We start with a helical minibinder of 75 residues that lays its first two helices across the strands of its target. That target is a single domain-containing protein from the obscura group, and the sequence here may be just one domain of it.

The target: MGFTPETEVSLNNYAHTAYPGRCVLDMEPSLVTLELGQGINLPNIPCVVLYCIGDGYGALHKCDHSKPPQSCRYGDFQKLDAAFPDCCQRKIICD

The starting design: NSDLTKYLLFEILKEILKQGDEKLMKILAKLLIKNGISEEEIEEFFKKEFEDESEEFKKAFGKFLDIFREFLKKQ

A model of the two together, with the target as the first chain:
């Protein structure tokens, strides 16, 4: 049974002096730069996307996994290939 | 890379309005204009999604609309 959590967004500055106006991420072995309106799926965190919104500010979108149904917990992602926020859908595990 | 969607843009707007940060409001207003989002779409989204929000949030939204309109004049 699939359950789609609510989402959240946080705003941070990803500016780098070498790349004015862009968002810069250290994604070893190289830096990734994002122009205004560009986004990227974070490689090490499922279903988390970062969008560059201007002046080096980025919007980080995440699934809010803090509120599973009463007496249950979240299991595996059910739609990891789907675009955010649909990729937030999780299996629920109720003991 | 993924493109911004209207859904994501309005989630960002909601967060910026909660923070009340005028600098971020200016940044987002430019981004919405760049993405072809109209004032009417912004108002419609607010009416449907934010109707039960606080008076402080509604005041921040009014300030955002003023900023958005000013940037439209500069087009």
């Amino acid at each position: 049974m699939g359950f789609t959590p609510e989402t959240e967004v946080s705003l941070n500055n990803y500016a780098h002096t070498a790349y004015p106006g862009r968002c810069v991420l250290d994604m070893e072995p190289s830096l990734v730069t994002l122009e205004l309106g560009q986004g990227i799926n974070l490689p090490n965190i499922p279903c988390v996307v970062l969008y560059c919104i201007g002046d080096g500010y980025g919007a980080l979108h995440k699934c809010d996994h803090s509120k599973p149904p009463q007496s249950c917990r979240y299991g595996d992602f059910q739609k990891l290939d789907a675009a955010f926020p649909d990729c937030c859908q999780r299996k629920i595990i109720c003991d | 890379n993924s493109d911004l969607t209207k859904y994501l843009l309005f989630e960002i707007l909601k967060e910026i309005l909660k923070q009340g940060d005028e600098k971020l409001m200016k940044i987002l207003a430019k981004l919405l204009i760049k993405n072809g989002i109209s004032e009417e779409e912004i108002e419609e989204f607010f009416k449907k999604e934010f109707e039960d929000e606080s008076e402080e949030f509604k005041k921040a939204f009014g300030k955002f609309l003023d900023i958005f309109r000013e940037f439209l004049k500069k087009q």

On the binder's first helix, Y7 hydrogen-bonds to target T7, L8 meets target H61 and F84, and I12 rests on target I53, A59 and H61. Further along, binder E15 and I16 reach target L11. The second helix covers target L36 and the stretch from I53 to Y57.

All the structures and binding effects we will see are model predictions, and experiments might show something different.

## Variant 1: S2L and I12T

For the binder carrying S2L and I12T, predicted association is favored over the starting design. Threonine keeps isoleucine's contacts with target I53 and A59 and adds a hydrogen bond to target H61, while binder position 2 stays unengaged. The hydroxyl is the likelier explanation, though the mutations are not tested apart. Both go into the running best.

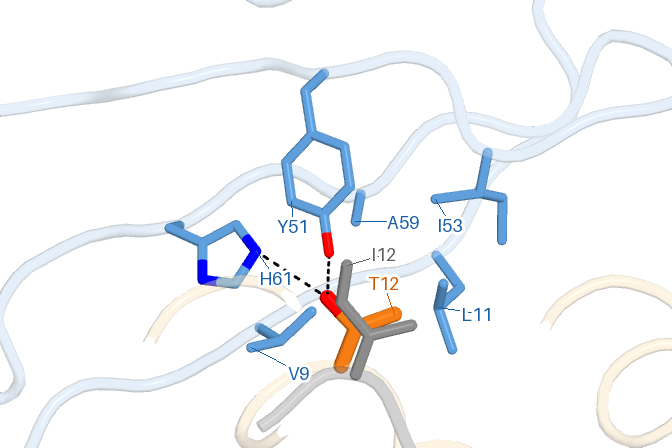
I12T near target I53, A59 and H61, with the old side chain gray, the new one orange and target residues blue. In every panel, a dashed line is a polar contact in that particular model; the text follows the consensus of the predictions, so the two can differ.

## Variant 2: E11D and E15D

What is modeled here is E11D with E15D, and it appears to impair binding. Both first-helix acids become shorter. D11 turns a glancing contact into a hydrogen bond with target T7, but D15 loses target L11, and binder L9 leaves target Y51. Those losses may outweigh the gains, and both glutamates stay.

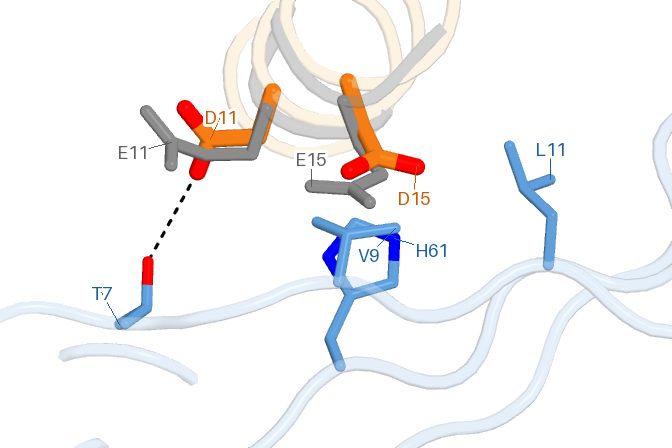
E11D and E15D with target T7, V9, L11 and H61.

## Variant 3: E15R and L24F

With the running best as the baseline, E15R and L24F keep predicted affinity about level. R15 hydrogen-bonds to the backbone of target V9 but lets go of target L11. On the second helix, F24 keeps target Y57 and picks up that same L11, so one change may offset the other. Neither is kept.

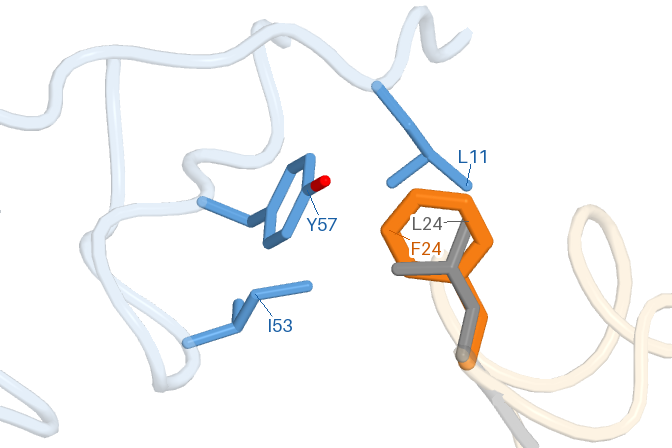
L24F beside target L11, I53 and Y57.

## Variant 4: L9G and I16P

L9G and I16P against the running best: predicted to be far weaker. Glycine all but gives up target Y51, and although proline touches target L11, binder E15 loses target V9. Glycine is very flexible and proline lacks the backbone hydrogen a helix needs, so the pair probably unsettles the first helix.

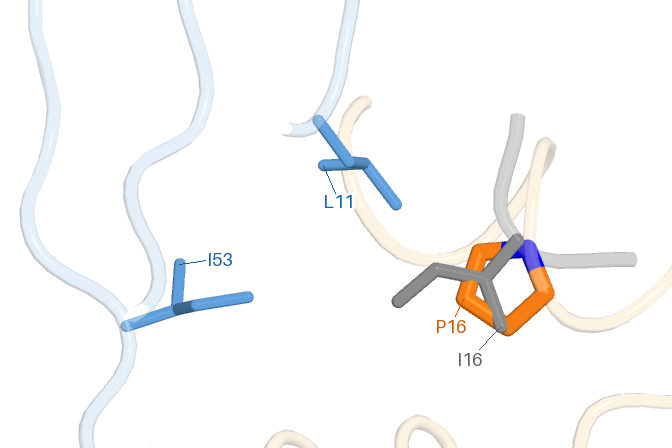
I16P next to target L11 and I53.

## Variant 5: L8F and K30R

With L8F and K30R, computed association is favored over the running best. F8 meets the same target residues as the leucine it replaces: V49, Y51, H61 and F84. Most are aromatic, and a ring may fit among them more snugly. Position 30 stays off the target, but its neighbor, binder L31, gains target G37, so either mutation could contribute. We carry both forward.

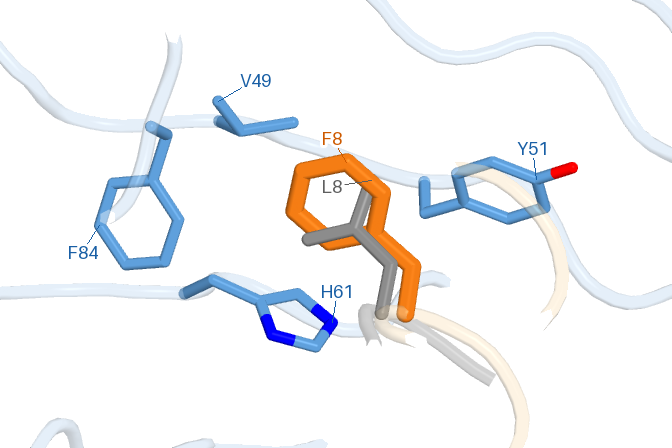
L8F among target V49, Y51, H61 and F84.

## Variant 6: L4M and F61Y

Next come L4M and F61Y, which appear in the model to leave binding unaffected. Where L4 only grazes target F84, M4 lies against target G37, Y51 and I53, and the binder's opening loop forms backbone hydrogen bonds with target G37 and G39. Binder L9, L28 and L31 each lose contact, perhaps canceling the gain. Binder position 61 remains outside the interface, and the running best stands.

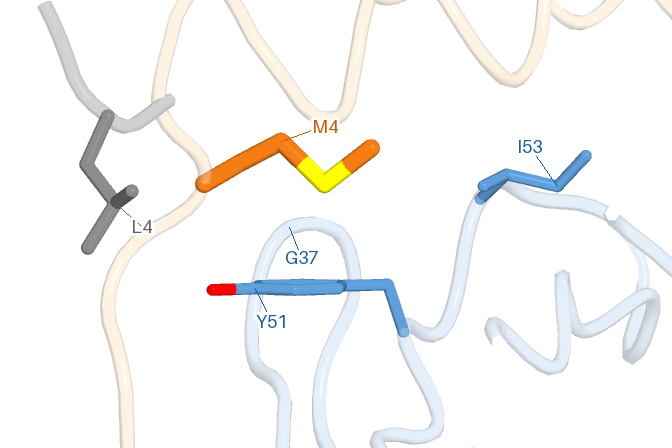
L4M with target G37, Y51 and I53, the old binder laid onto the new pose.

## Variant 7: T5W and I16Y

Taking the running best as the baseline, T5W and I16Y sharply lower predicted affinity. Beforehand, T5 skims target Y51 and I16 sits against target L11. Afterward, the binder cannot be placed reliably, so we have no new contacts to read. Crowding by the large rings is only a guess.

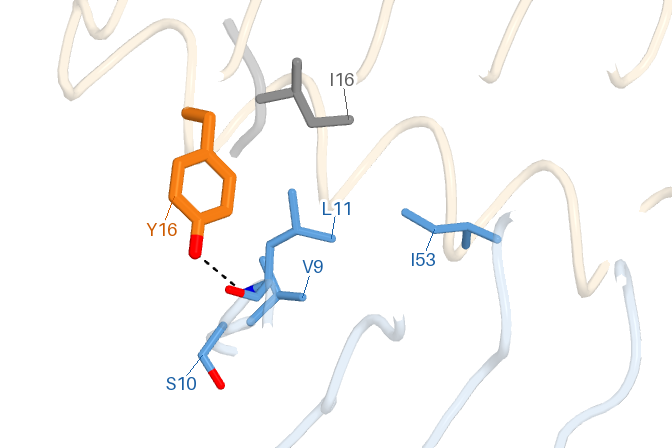
I16Y with target V9, S10, L11 and I53.

## Variant 8: Y7T and F8D

Y7T and F8D versus the running best: about equivalent in the prediction. T7 in the binder gives up target T7, F84 and P85, and D8 keeps only target Y51, now with a hydrogen bond. How is so much loss tolerated? Possibly because binder L2 engages target I40 and pairs its backbone with target G39. We retain the aromatic residues.

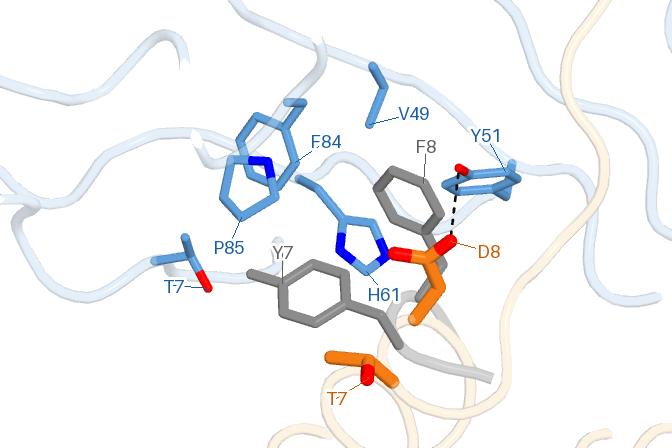
Y7T and F8D with target T7, Y51, H61, F84 and P85.

## Variant 9: F8L and L31F

For the binder carrying F8L and L31F, predicted association is disfavored relative to the running best. Back as leucine, position 8 loses target V49 and Y51. F31 trades target I53 for Y51, and binder T12 and L28 also part from I53. Poorer coverage of that hydrophobic side chain may add to the cost of the reversal.

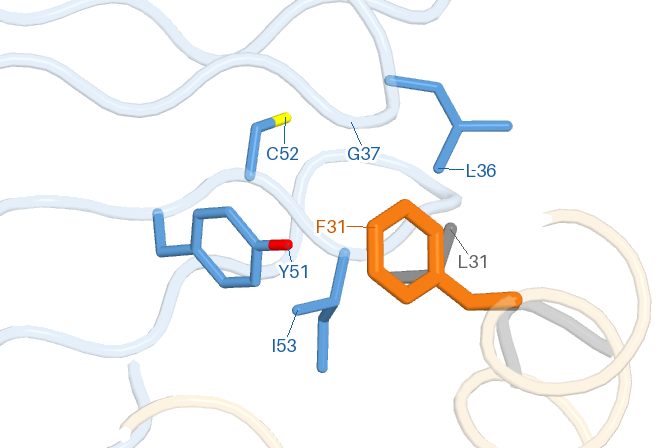
L31F near target L36, G37, Y51 and I53.

## Variant 10: L9F and K23W

Modeled together, L9F and K23W seem to leave binding much as it is. F9 keeps target Y51 and adds target G37, while W23 forfeits lysine's hydrogen bond to target Y57 and merely brushes the surface. The extra bulk seems to buy little, and neither mutation is adopted.

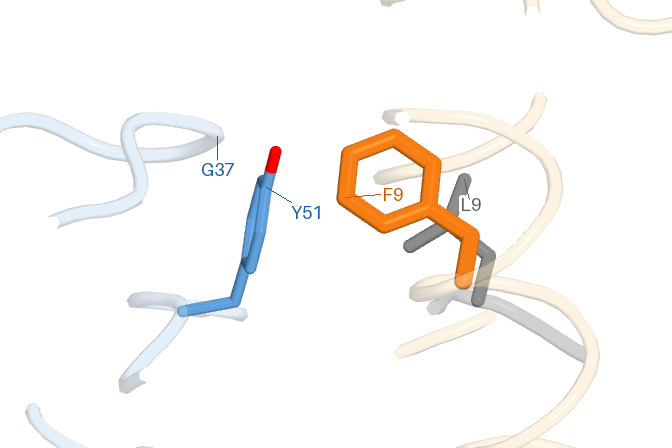
L9F beside target G37 and Y51.

## Variant 11: E11Q and K48E

Relative to the running best, E11Q and K48E hold expected affinity at baseline. Position 11 makes only faint contact with target T7, V9 and H61, charged or not, and position 48 on the third helix is outside the interface. The design stays as it is.

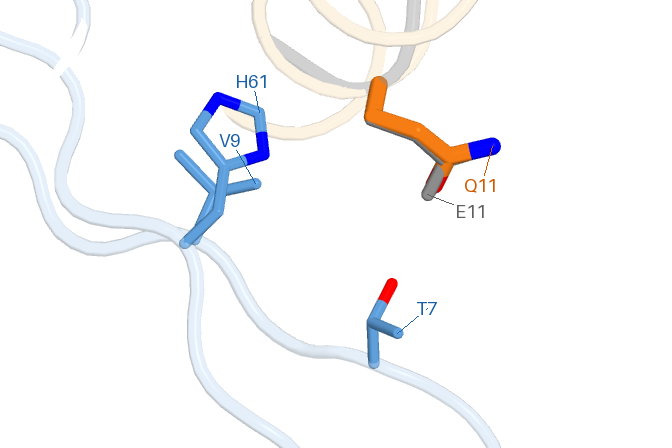
E11Q with target T7, V9 and H61.

## Variant 12: E15I and R30H

E15I and R30H against the running best: computed to be weaker. I15 keeps target V9 but loses target L11, while position 30 has no lasting contact either way. Reach may matter more than hydrophobicity at position 15, though an indirect effect of the histidine is possible.

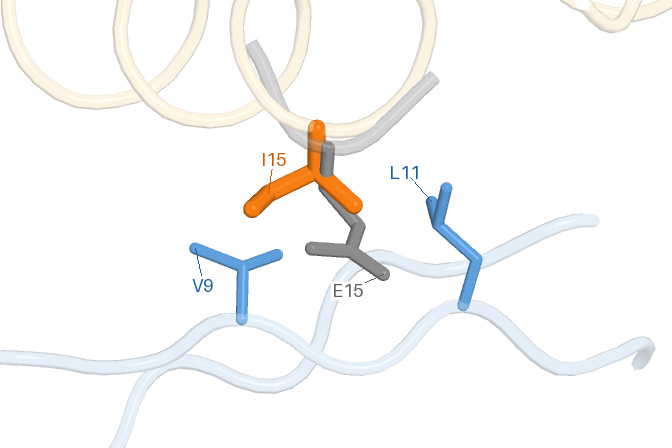
E15I near target V9 and L11.

## Variant 13: E15R and L28N

With E15R and L28N, modeled association is less favorable than for the running best. This time R15 keeps both target V9 and L11 and bonds to the V9 backbone. N28, however, drops leucine's contact with target I53. Suspicion falls on putting a polar residue there, although N28 is never tested alone.

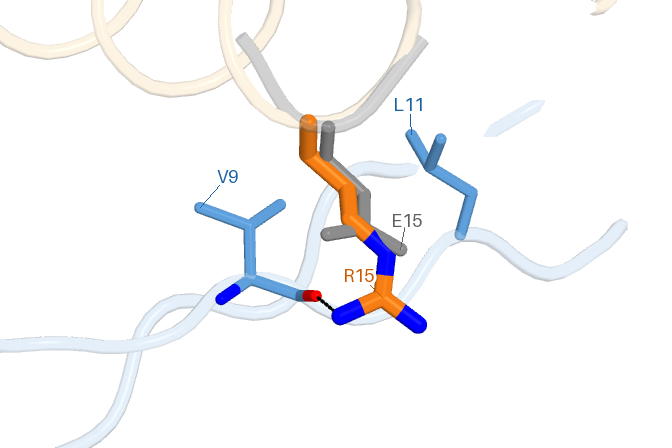
E15R near target V9 and L11.

## Variant 14: F8H and L31W

What is modeled now is F8H with L31W, and it appears to impair binding severely. H8 loses target V49, and binder positions 27, 28 and 31 all lose target I53. Tryptophan may be wedging the second helix away, while the more polar histidine could add its own cost.

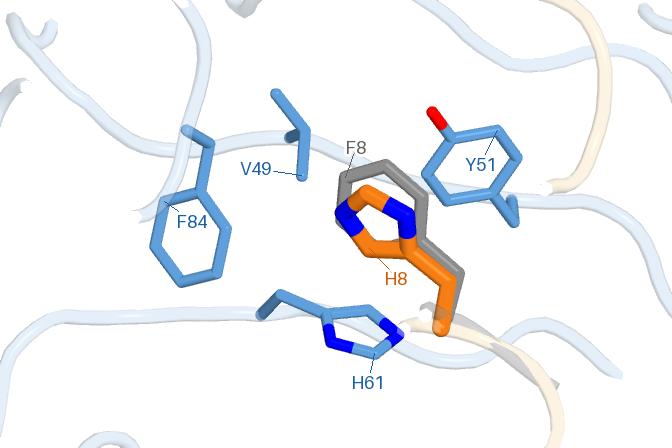
F8H among target V49, Y51, H61 and F84.

## Variant 15: L9M and G62N

Starting from the running best, L9M and G62N leave predicted affinity about where it is. Methionine, similarly hydrophobic, takes over leucine's contact with target Y51, and position 62 on the fourth helix does not engage the target. Neither goes forward.

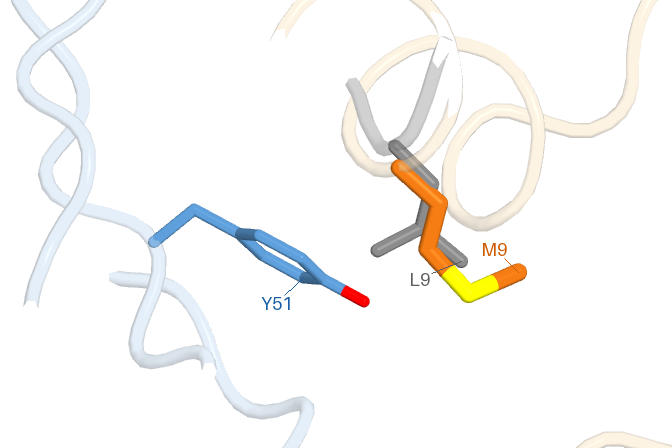
L9M beside target Y51.

## Variant 16: N1Q and L4I

N1Q and L4I versus the running best: predicted to be stronger. Position 1, previously free, now touches target L34 and hydrogen-bonds to the backbone of target T33. Position 4 moves from the edge of target F84 onto target G37 and Y51, and binder I4 and L2 form backbone hydrogen bonds with target G37 and G39, respectively.

Isoleucine's preference for an extended backbone may help this strand-like pairing. It seems to outweigh contacts lost by binder Y7, F8 and L9, and both mutations are kept.

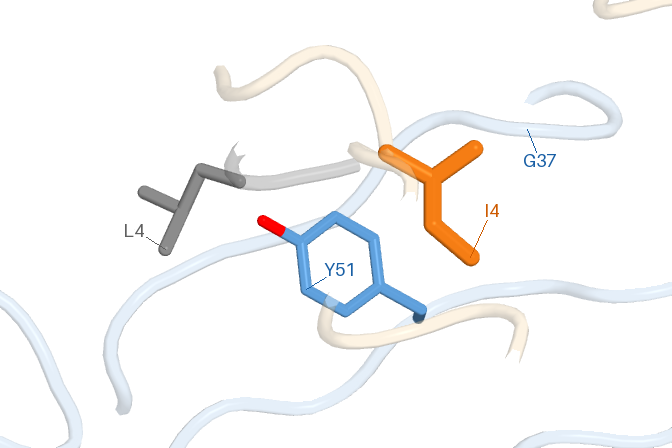
L4I with target G37 and Y51, the old binder laid onto the new pose.

## Variant 17: I4R and E15A

For the binder carrying I4R and E15A, predicted association is disfavored relative to the running best. R4 leaves target G37 and Y51 for the backbone of target F84, and binder L2 loses its pairing with target G39. A15 also falls short of target L11. Both the released loop and the shorter side chain could be responsible.

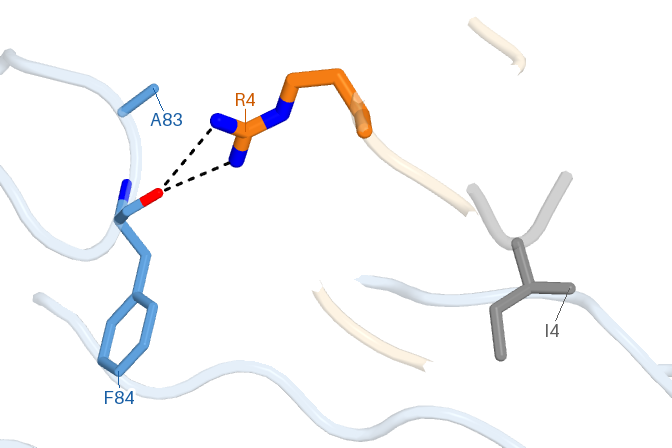
I4R with target A83 and F84, the old binder laid onto the new pose.

## The resulting design

The overall best is variant 16, which carries N1Q, S2L, L4I, L8F, I12T and K30R. It is predicted to bind far better than the starting design, and its interface is modeled with confidence.

Its sequence: QLDITKYFLFETLKEILKQGDEKLMKILARLLIKNGISEEEIEEFFKKEFEDESEEFKKAFGKFLDIFREFLKKQ

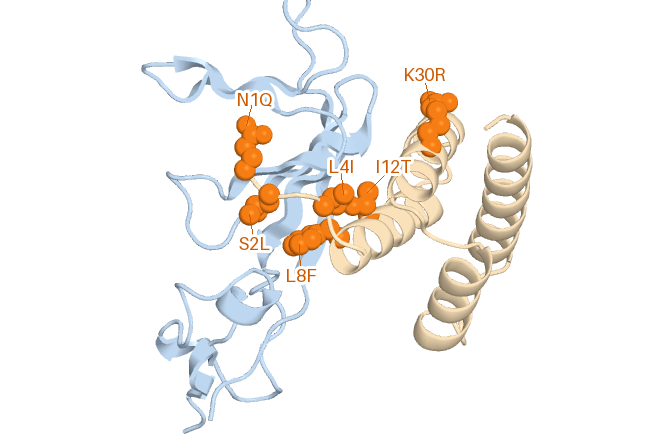
The whole final complex, with the target pale blue, the binder pale orange and side chains that differ from the start as orange spheres.

So what does this target want? The predictions favor an opening loop paired with the backbone of target G37 and G39, with glutamine at binder position 1 and hydrophobic residues at 2 and 4 against target Y51. On the first helix, they favor phenylalanine at 8, though its loss can apparently be offset, and a small hydrogen-bonding residue at 12 for target H61. Position 15 seems best served by a side chain long enough to span target V9 and L11.

On the second helix, they favor aliphatic residues at 24, 27, 28 and 31, around target L36, I53 and Y57. What they disfavor, judging from paired mutations, is helix breakers in the first helix, large rings at 5 and 16 together or at 31, a polar residue at 28, and changes that uncover target L11 or I53 without compensation.